# Mutations in a minibinder against a Streptomyces PqqD family chaperone

A tyrosine on a β-strand is the landmark of this site on the target, a lasso peptide biosynthesis chaperone of the PqqD family from Streptomyces. All structures and binding outcomes here are computed, and none is measured.

Target sequence: MSLVLSPGILTTGTGTDMILLDERRGRYWCLNTTATLTLRALLGGATPERAVLILIQRYPEISAQRAEHDVTALLESLCTARLVTQT

Starting binder, 92 residues: NEYVDFLRKVLEARRKNPFKASLIGYENKGDLELTNEDRRKIKEIFASIEKRYNKKLEEAEDDDEKFEKVLEEVLKDLFKELDKLFEEVKKR

Structure prediction before any mutation:
């Protein structure tokens, strides 16, 4: 799976968080630390499975099952909001 | 107003479950017709915000209360500058 930002999406990092602007729709989105780490991994070419490993390695508090759910849910939300596109 | 509700949702999500991935949106004002110059100005605003707050965010990395205060400042400044630009775009 390859993931890219959709056309018209601008980003800025805010420390460990991220803000996205969808300039076509005039929408702003704030991603917390966990979502930011996940999105950056996926944009960098990681698979969802690899992103899960990155999360649980960084945050031992998160179970593998919960990290898998979070990555899946985040991907679905990003696609539904048209913030990312799979290539 | 809608900005205040958005900020509250962002901060509440961080407090409720800081490890759960969170994506929280704020709807501004519908579709915009941006020129390439407008896009350049937006990128400059983003860069300016990053430069202005990068050190404060880094210093607050291990202090959730301090980080939230800096994040609130970031969002306020960003929304203020972008709202000003978008109002200028709408006047054209």
């Amino acid at each position: 799976m390859s993931l890219v930002l959709s056309p018209g999406i601008l980003t800025t990092g805010t420390g460990t968080d991220m803000i996205l602007l969808d300039e076509r729709r005039g929408r702003y989105w704030c991603l917390n630390t966990t979502a930011t780490l996940t999105l950056r991994a996926l944009l960098g070419g990681a698979t969802p499975e690899r992103a899960v490993l990155i999360l649980i390695q960084r945050y031992p508090e998160i179970s593998a099952q919960r990290a898998e759910h979070d990555v899946t849910a985040l991907l679905e939300s990003l696609c539904t909001a048209r913030l990312v596109t799979q290539t | 107003n809608e900005y205040v509700d958005f900020l509250r949702k962002v901060l509440e999500a961080r407090r409720k479950n800081p490890f759960k991935a969170s994506l929280i949106g704020y709807e501004n004002k519908g579709d915009l017709e941006l020129t390439n110059e407008d896009r350049r100005k937006i990128k400059e605003i983003f860069a300016s915000i990053e430069k202005r707050y990068n050190k404060k965010l880094e210093e607050a990395e291990d202090d959730d209360e301090k980080f939230e205060k800096v994040l609130e400042e970031v969002l306020k400044d960003l929304f203020k500058e972008l709202d000003k630009l978008f109002e200028e775009v709408k006047k054209r």

The binder pairs its own strand with the target strand bearing that tyrosine, Y28, while its three helices cover the neighboring surface. Each variant is built from and compared with the parent sequence, the best design up to that point.

## K20F + L71R

Carrying K20F + L71R, the binder is predicted to bind far worse than the parent sequence. Loop residue K20 originally makes a backbone hydrogen bond to target N32, and L71 in helix 3 grazes target T14 and D17. The variant has no reliable pose, so neither mutation can be singled out.

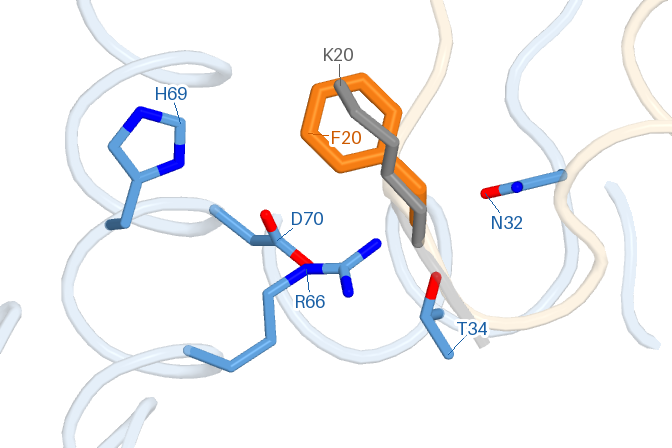
K20F near target N32, T34 and D70, with the old side chain gray, the new one orange and target residues blue. Throughout, dashed lines are the polar contacts of just the one model drawn; only those that persist from model to model count as bonds in the text.

## I24W + E27R

Checked in silico, I24W + E27R looks like a large downgrade. In the parent's strand, I24 pairs with the backbone of target C30, and E27 forms a salt bridge with target R27. No dependable pose emerges. Like charges facing each other and a crowding tryptophan are both plausible causes.

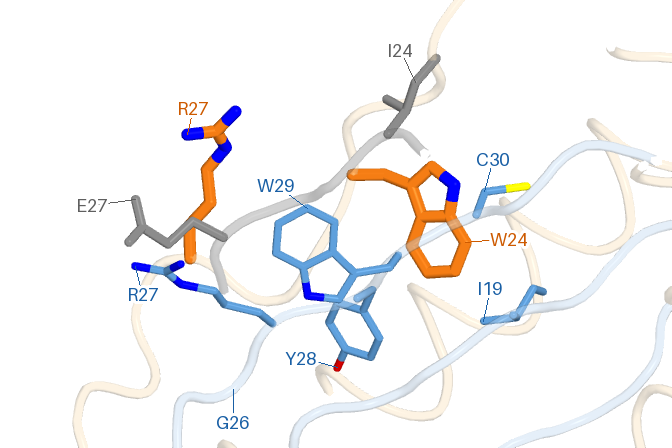
I24W + E27R laid onto the earlier design's pose, beside target R27, Y28, W29 and C30.

## S22T

The predicted effect of S22T is neutral for binding. This strand residue keeps its backbone pairing with target N32, and a packing contact there gives way to another hydrogen bond. Either small hydroxyl side chain appears to fit, and the parent sequence is retained.

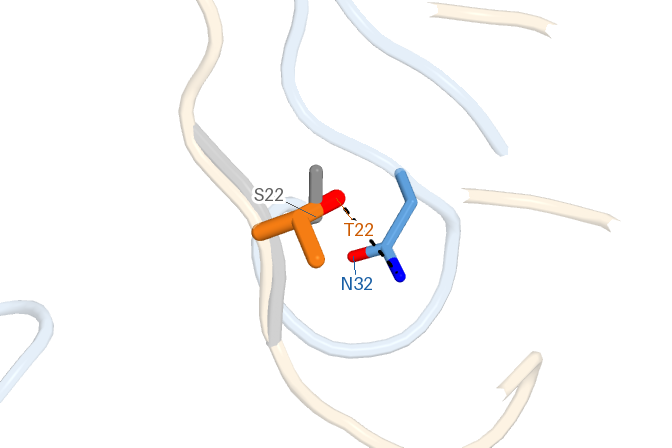
S22T beside target N32.

## F46L + E50F

With F46L + E50F, modelled binding is weaker than that of the parent sequence. In helix 2, F46 covers target L10, T11, T12 and L21, while E50 hydrogen bonds to the backbone of target G13. The variant's placement is uncertain. Leucine offers less surface and phenylalanine cannot make that bond, so either could contribute.

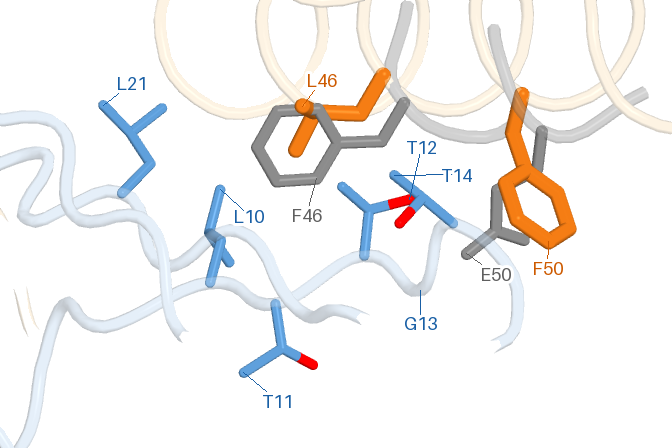
F46L + E50F near target L10 through T14 and L21.

## I42L + F79L

In silico, I42L + F79L makes little difference and is not adopted. Binder position 42 in helix 2 shifts from target L10 and L21 to L21 and E23, while position 79 in helix 3 still packs against target Y28. Conserving hydrophobic character probably explains the tolerance.

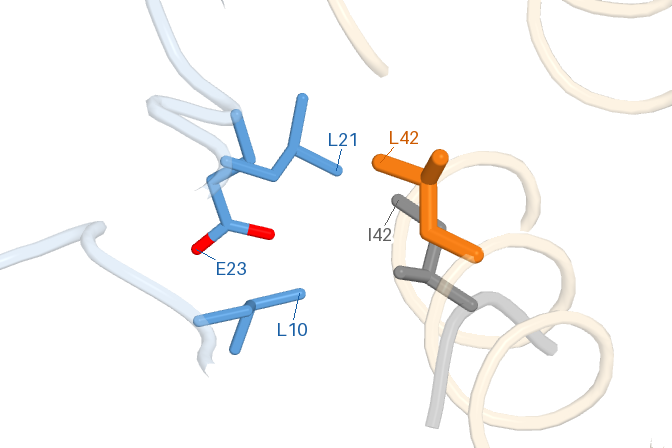
I42L among target L10, L21 and E23.

## N17D + Y26R

The computed effect of N17D + Y26R is favorable, and this variant becomes the parent sequence. Binder loop residue N17 only brushes target R66, whereas aspartate forms a salt bridge with it. In the strand, arginine preserves the backbone pairing and packing that Y26 has with target Y28.

Elsewhere, hydrogen bonds to target T33 and T34 appear, while binder E27's packing on target R27 and binder N28's backbone pairing with target G26 are lost. The new charge pair is a plausible source of the gain, though neither mutation is tested alone.

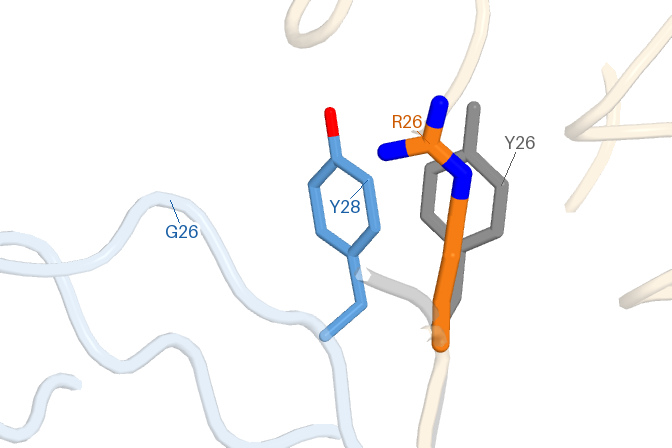
Y26R beside target G26 and Y28.

## L71I + F79Q

Carrying L71I + F79Q, the binder is expected to bind far more weakly than the parent sequence. L71 has only marginal contact with target T14 and D17, while F79 lies against target Y28 and C30. No reliable pose is found. A β-branched residue in helix 3 and a polar amide in place of a ring could each disturb packing.

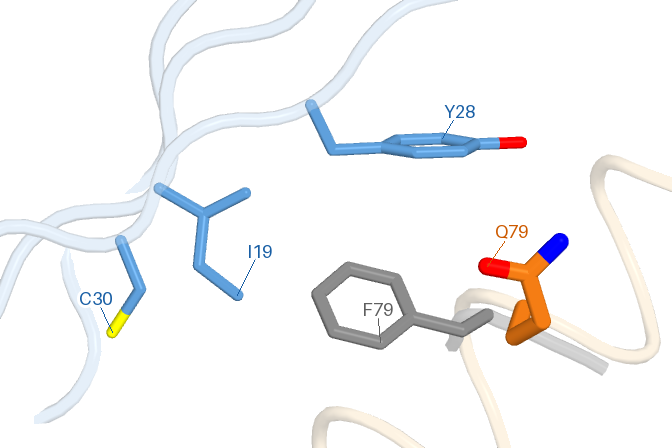
F79Q near target I19, Y28 and C30.

## L23F + L75A

Evaluated computationally, L23F + L75A is a major step down. Binder L23 reaches from the strand into a pocket formed by target W29, L31, S77, L78 and L83, and L75 in helix 3 covers target I19. The variant cannot be placed with confidence. Phenylalanine may overfill the pocket, or alanine may leave a gap.

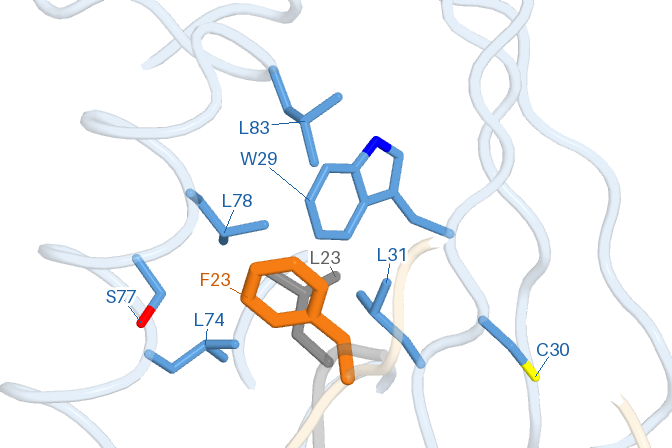
L23F among target W29, L31, L74, S77, L78 and L83.

## L82Y

The modelled effect of L82Y is neutral, so the parent sequence stands. Tyrosine keeps this helix 3 position's packing against target L21 and Y28, extends it to E23 and G26, and hydrogen bonds to the E23 backbone. Binder N28 and K29 also gain contacts around target R25, but hydrogen bonds to target T33 and T34 disappear. The gains and losses may cancel.

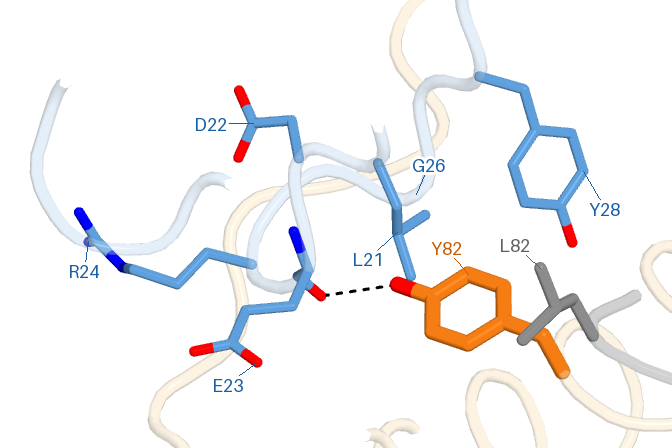
L82Y near target L21, E23, G26 and Y28.

## S22D + N28Y

With S22D + N28Y, predicted binding falls far below that of the parent sequence. Aspartate retains serine's contacts with target N32. In the loop after the strand, N28 hydrogen bonds to the backbone of target R25 and G26, whereas tyrosine pairs with G26 and packs against target L21, G26, R27 and Y28.

The T33 and T34 bonds are lost, but L82Y loses them without penalty, so the contacts do not explain the drop.

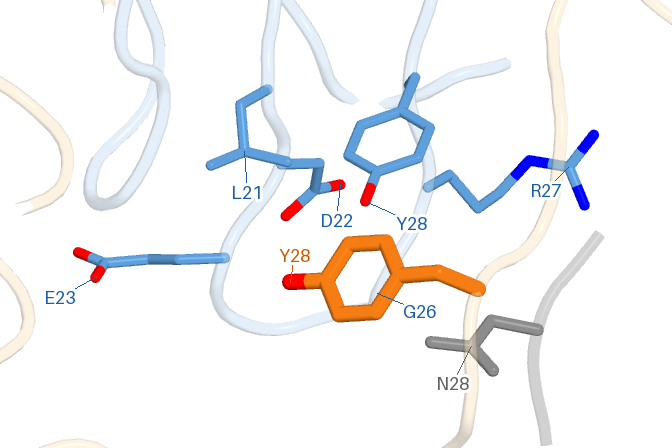
N28Y near target L21, G26, R27 and Y28, with the old binder laid onto the new pose.

## F19Y + L82R

In the model, F19Y + L82R is a large downgrade. Tyrosine keeps loop residue F19's backbone bond to target T34 and its packing on target Y59, E61 and I62, adding a hydrogen bond to E61. Arginine at 82 stays on target Y28 and bonds to the G26 backbone, but leaves L21. Other bonds to T33 and T34 again vanish. Placing a charge at a hydrophobic position may be costly, although F19Y could also contribute.

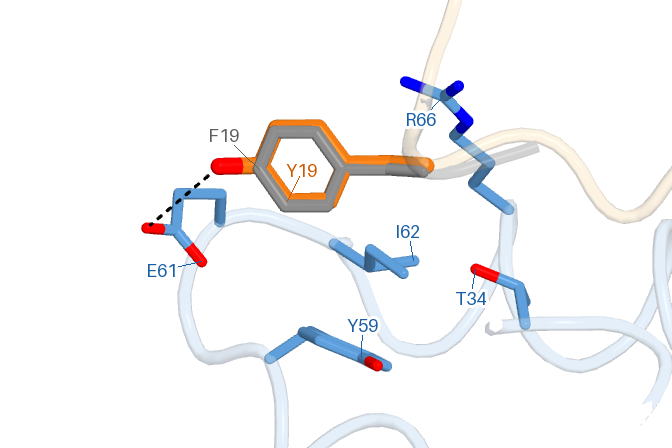
F19Y beside target T34, Y59, E61 and I62.

## K20V

The predicted effect of K20V is strongly unfavorable. Binder K20 makes backbone hydrogen bonds to target N32 and T34, and valine keeps only the first. That loss alone seems insufficient, since L82Y tolerates it. Together with the earlier variant containing K20F, the result suggests that this loop position prefers a flexible, charged side chain to a hydrophobic one.

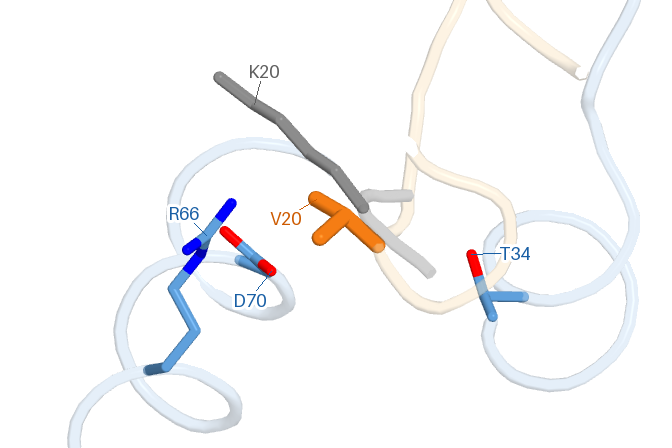
K20V near target T34, R66 and D70.

## N28I + F67Y

Carrying N28I + F67Y, the binder is predicted to bind better than the parent sequence, which it replaces. In helix 3, F67 simply packs on target D17. Tyrosine keeps that contact and adds hydrogen bonds to the backbone of target T14, T16 and D17 and to the T16 and D17 side chains, a natural role for a hydroxyl facing a polar loop.

Isoleucine trades N28's bonds to target R25 and G26 for backbone pairing with G26 and packing on target Y28. The pair improves despite losing bonds to T33 and T34, but its two contributions cannot be separated.

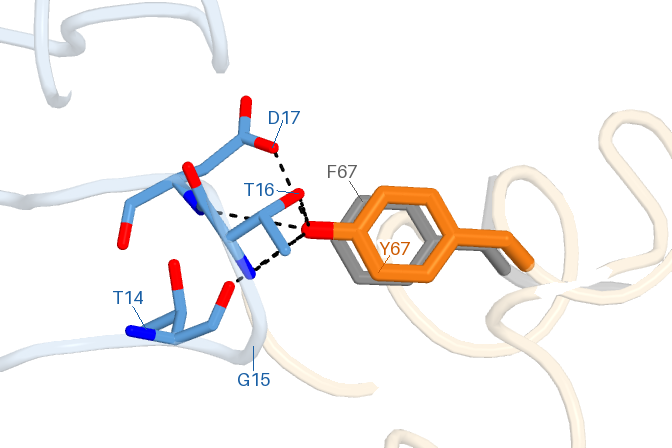
F67Y beside target T14, G15, T16 and D17.

## F46D + L75I

Checked in silico, F46D + L75I looks like a downgrade. Aspartate hydrogen bonds to and packs on target T12, but gives up F46's coverage of target L10, T11 and L21. Isoleucine loses L75's steady contact with target I19, and binder L82 and D83 release target Y28. One polar bond apparently cannot repay so much lost packing.

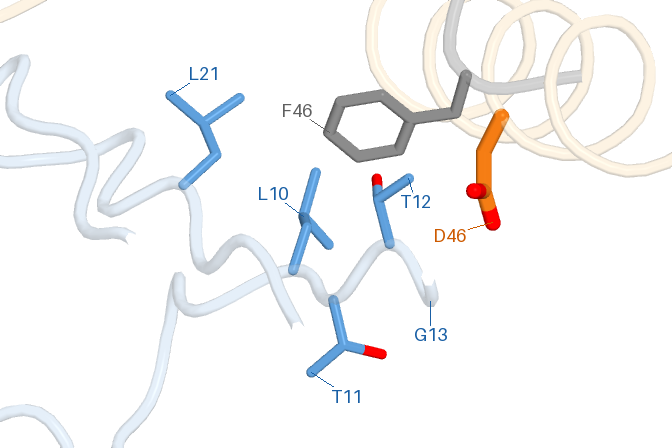
F46D near target L10, T11, T12 and L21.

## L23I + F79K

The computed effect of L23I + F79K is neutral, and neither mutation is kept. Isoleucine still touches target W29, L31 and L74 but no longer reaches S77, L78 or L83. Lysine only skims target Y28, where F79 packs on both Y28 and C30. New packing by binder A21, I28 and L78 may compensate, although other contacts are also lost.

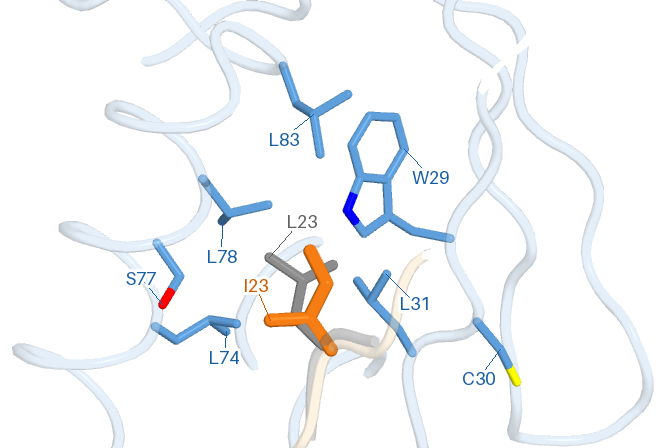
L23I among target W29, L31, L74, S77, L78 and L83.

## L57A + L78G

With L57A + L78G, the binder is expected to bind less well than the parent sequence. L57 in helix 2 rests on target T14 and G15, and binder L78 in helix 3 covers target I19. Neither replacement holds a steady contact. Helix 2 picks up other packing, while binder Y67 and L71 stop packing on target D17. Lost nonpolar surface and glycine's tendency to weaken helices are both likely factors.

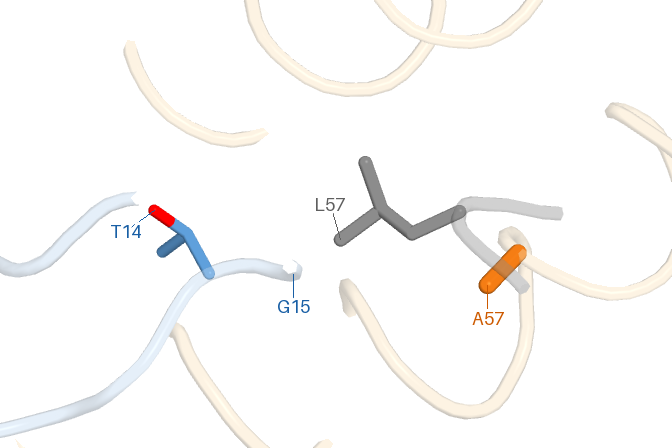
L57A beside target T14 and G15.

## L57F

Modelled alone, L57F is an upgrade and becomes the parent sequence. Phenylalanine contacts the same target residues as leucine, T14 and G15, and its broad ring may cover the backbone exposed at the glycine more fully. Binder I28 gains packing on target G26 and R27, while binder R14 loses its salt bridge to target D17.

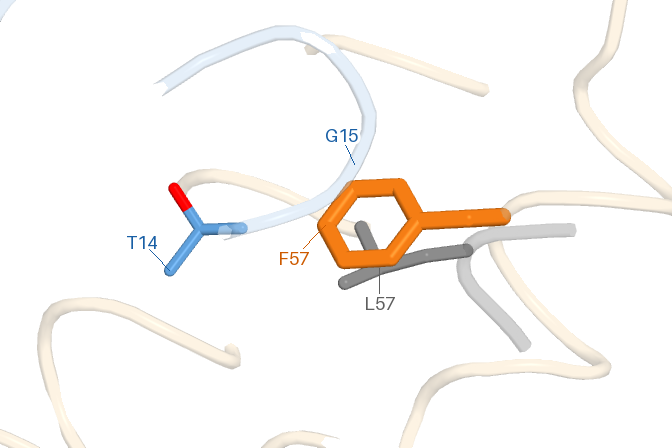
L57F beside target T14 and G15.

## What the target wants from a binder

The best design carries N17D + Y26R + N28I + L57F + F67Y. It is predicted to bind far better than the starting binder, with a confidently modelled interface.

Final sequence: NEYVDFLRKVLEARRKDPFKASLIGREIKGDLELTNEDRRKIKEIFASIEKRYNKKFEEAEDDDEKYEKVLEEVLKDLFKELDKLFEEVKKR

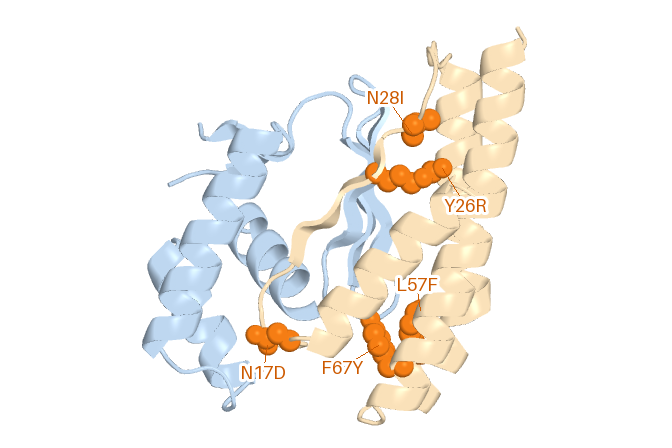
The whole final complex, with the target pale blue, the binder pale orange and side chains that differ from the start as orange spheres.

The predictions favor backbone pairing from binder positions 22, 24, 26 and 28 to target N32, C30, Y28 and G26. Serine or threonine suits position 22, and an aliphatic residue at 23 fits the pocket beside target W29 and L31.

Around that strand, the favored designs keep hydrophobic cover: binder F19 on target Y59 and I62, F46 on L10 through T12, L75 and L78 on I19, and leucine or tyrosine at 82 on Y28. Position 79 is more permissive. The target loop from T14 to D17 is best served by phenylalanine at binder 57 and, apparently, a hydrogen-bonding tyrosine at 67. Binder D17 and R39 supply complementary charges for target R66 and E23.

The clearest change to avoid is valine in place of binder K20. Paired mutations also caution against shrinking the hydrophobic side chains at 46, 57, 75 and 78, enlarging 23 or 24, and placing arginine at 27, 71 or 82. Added contacts alone do not ensure better predicted binding.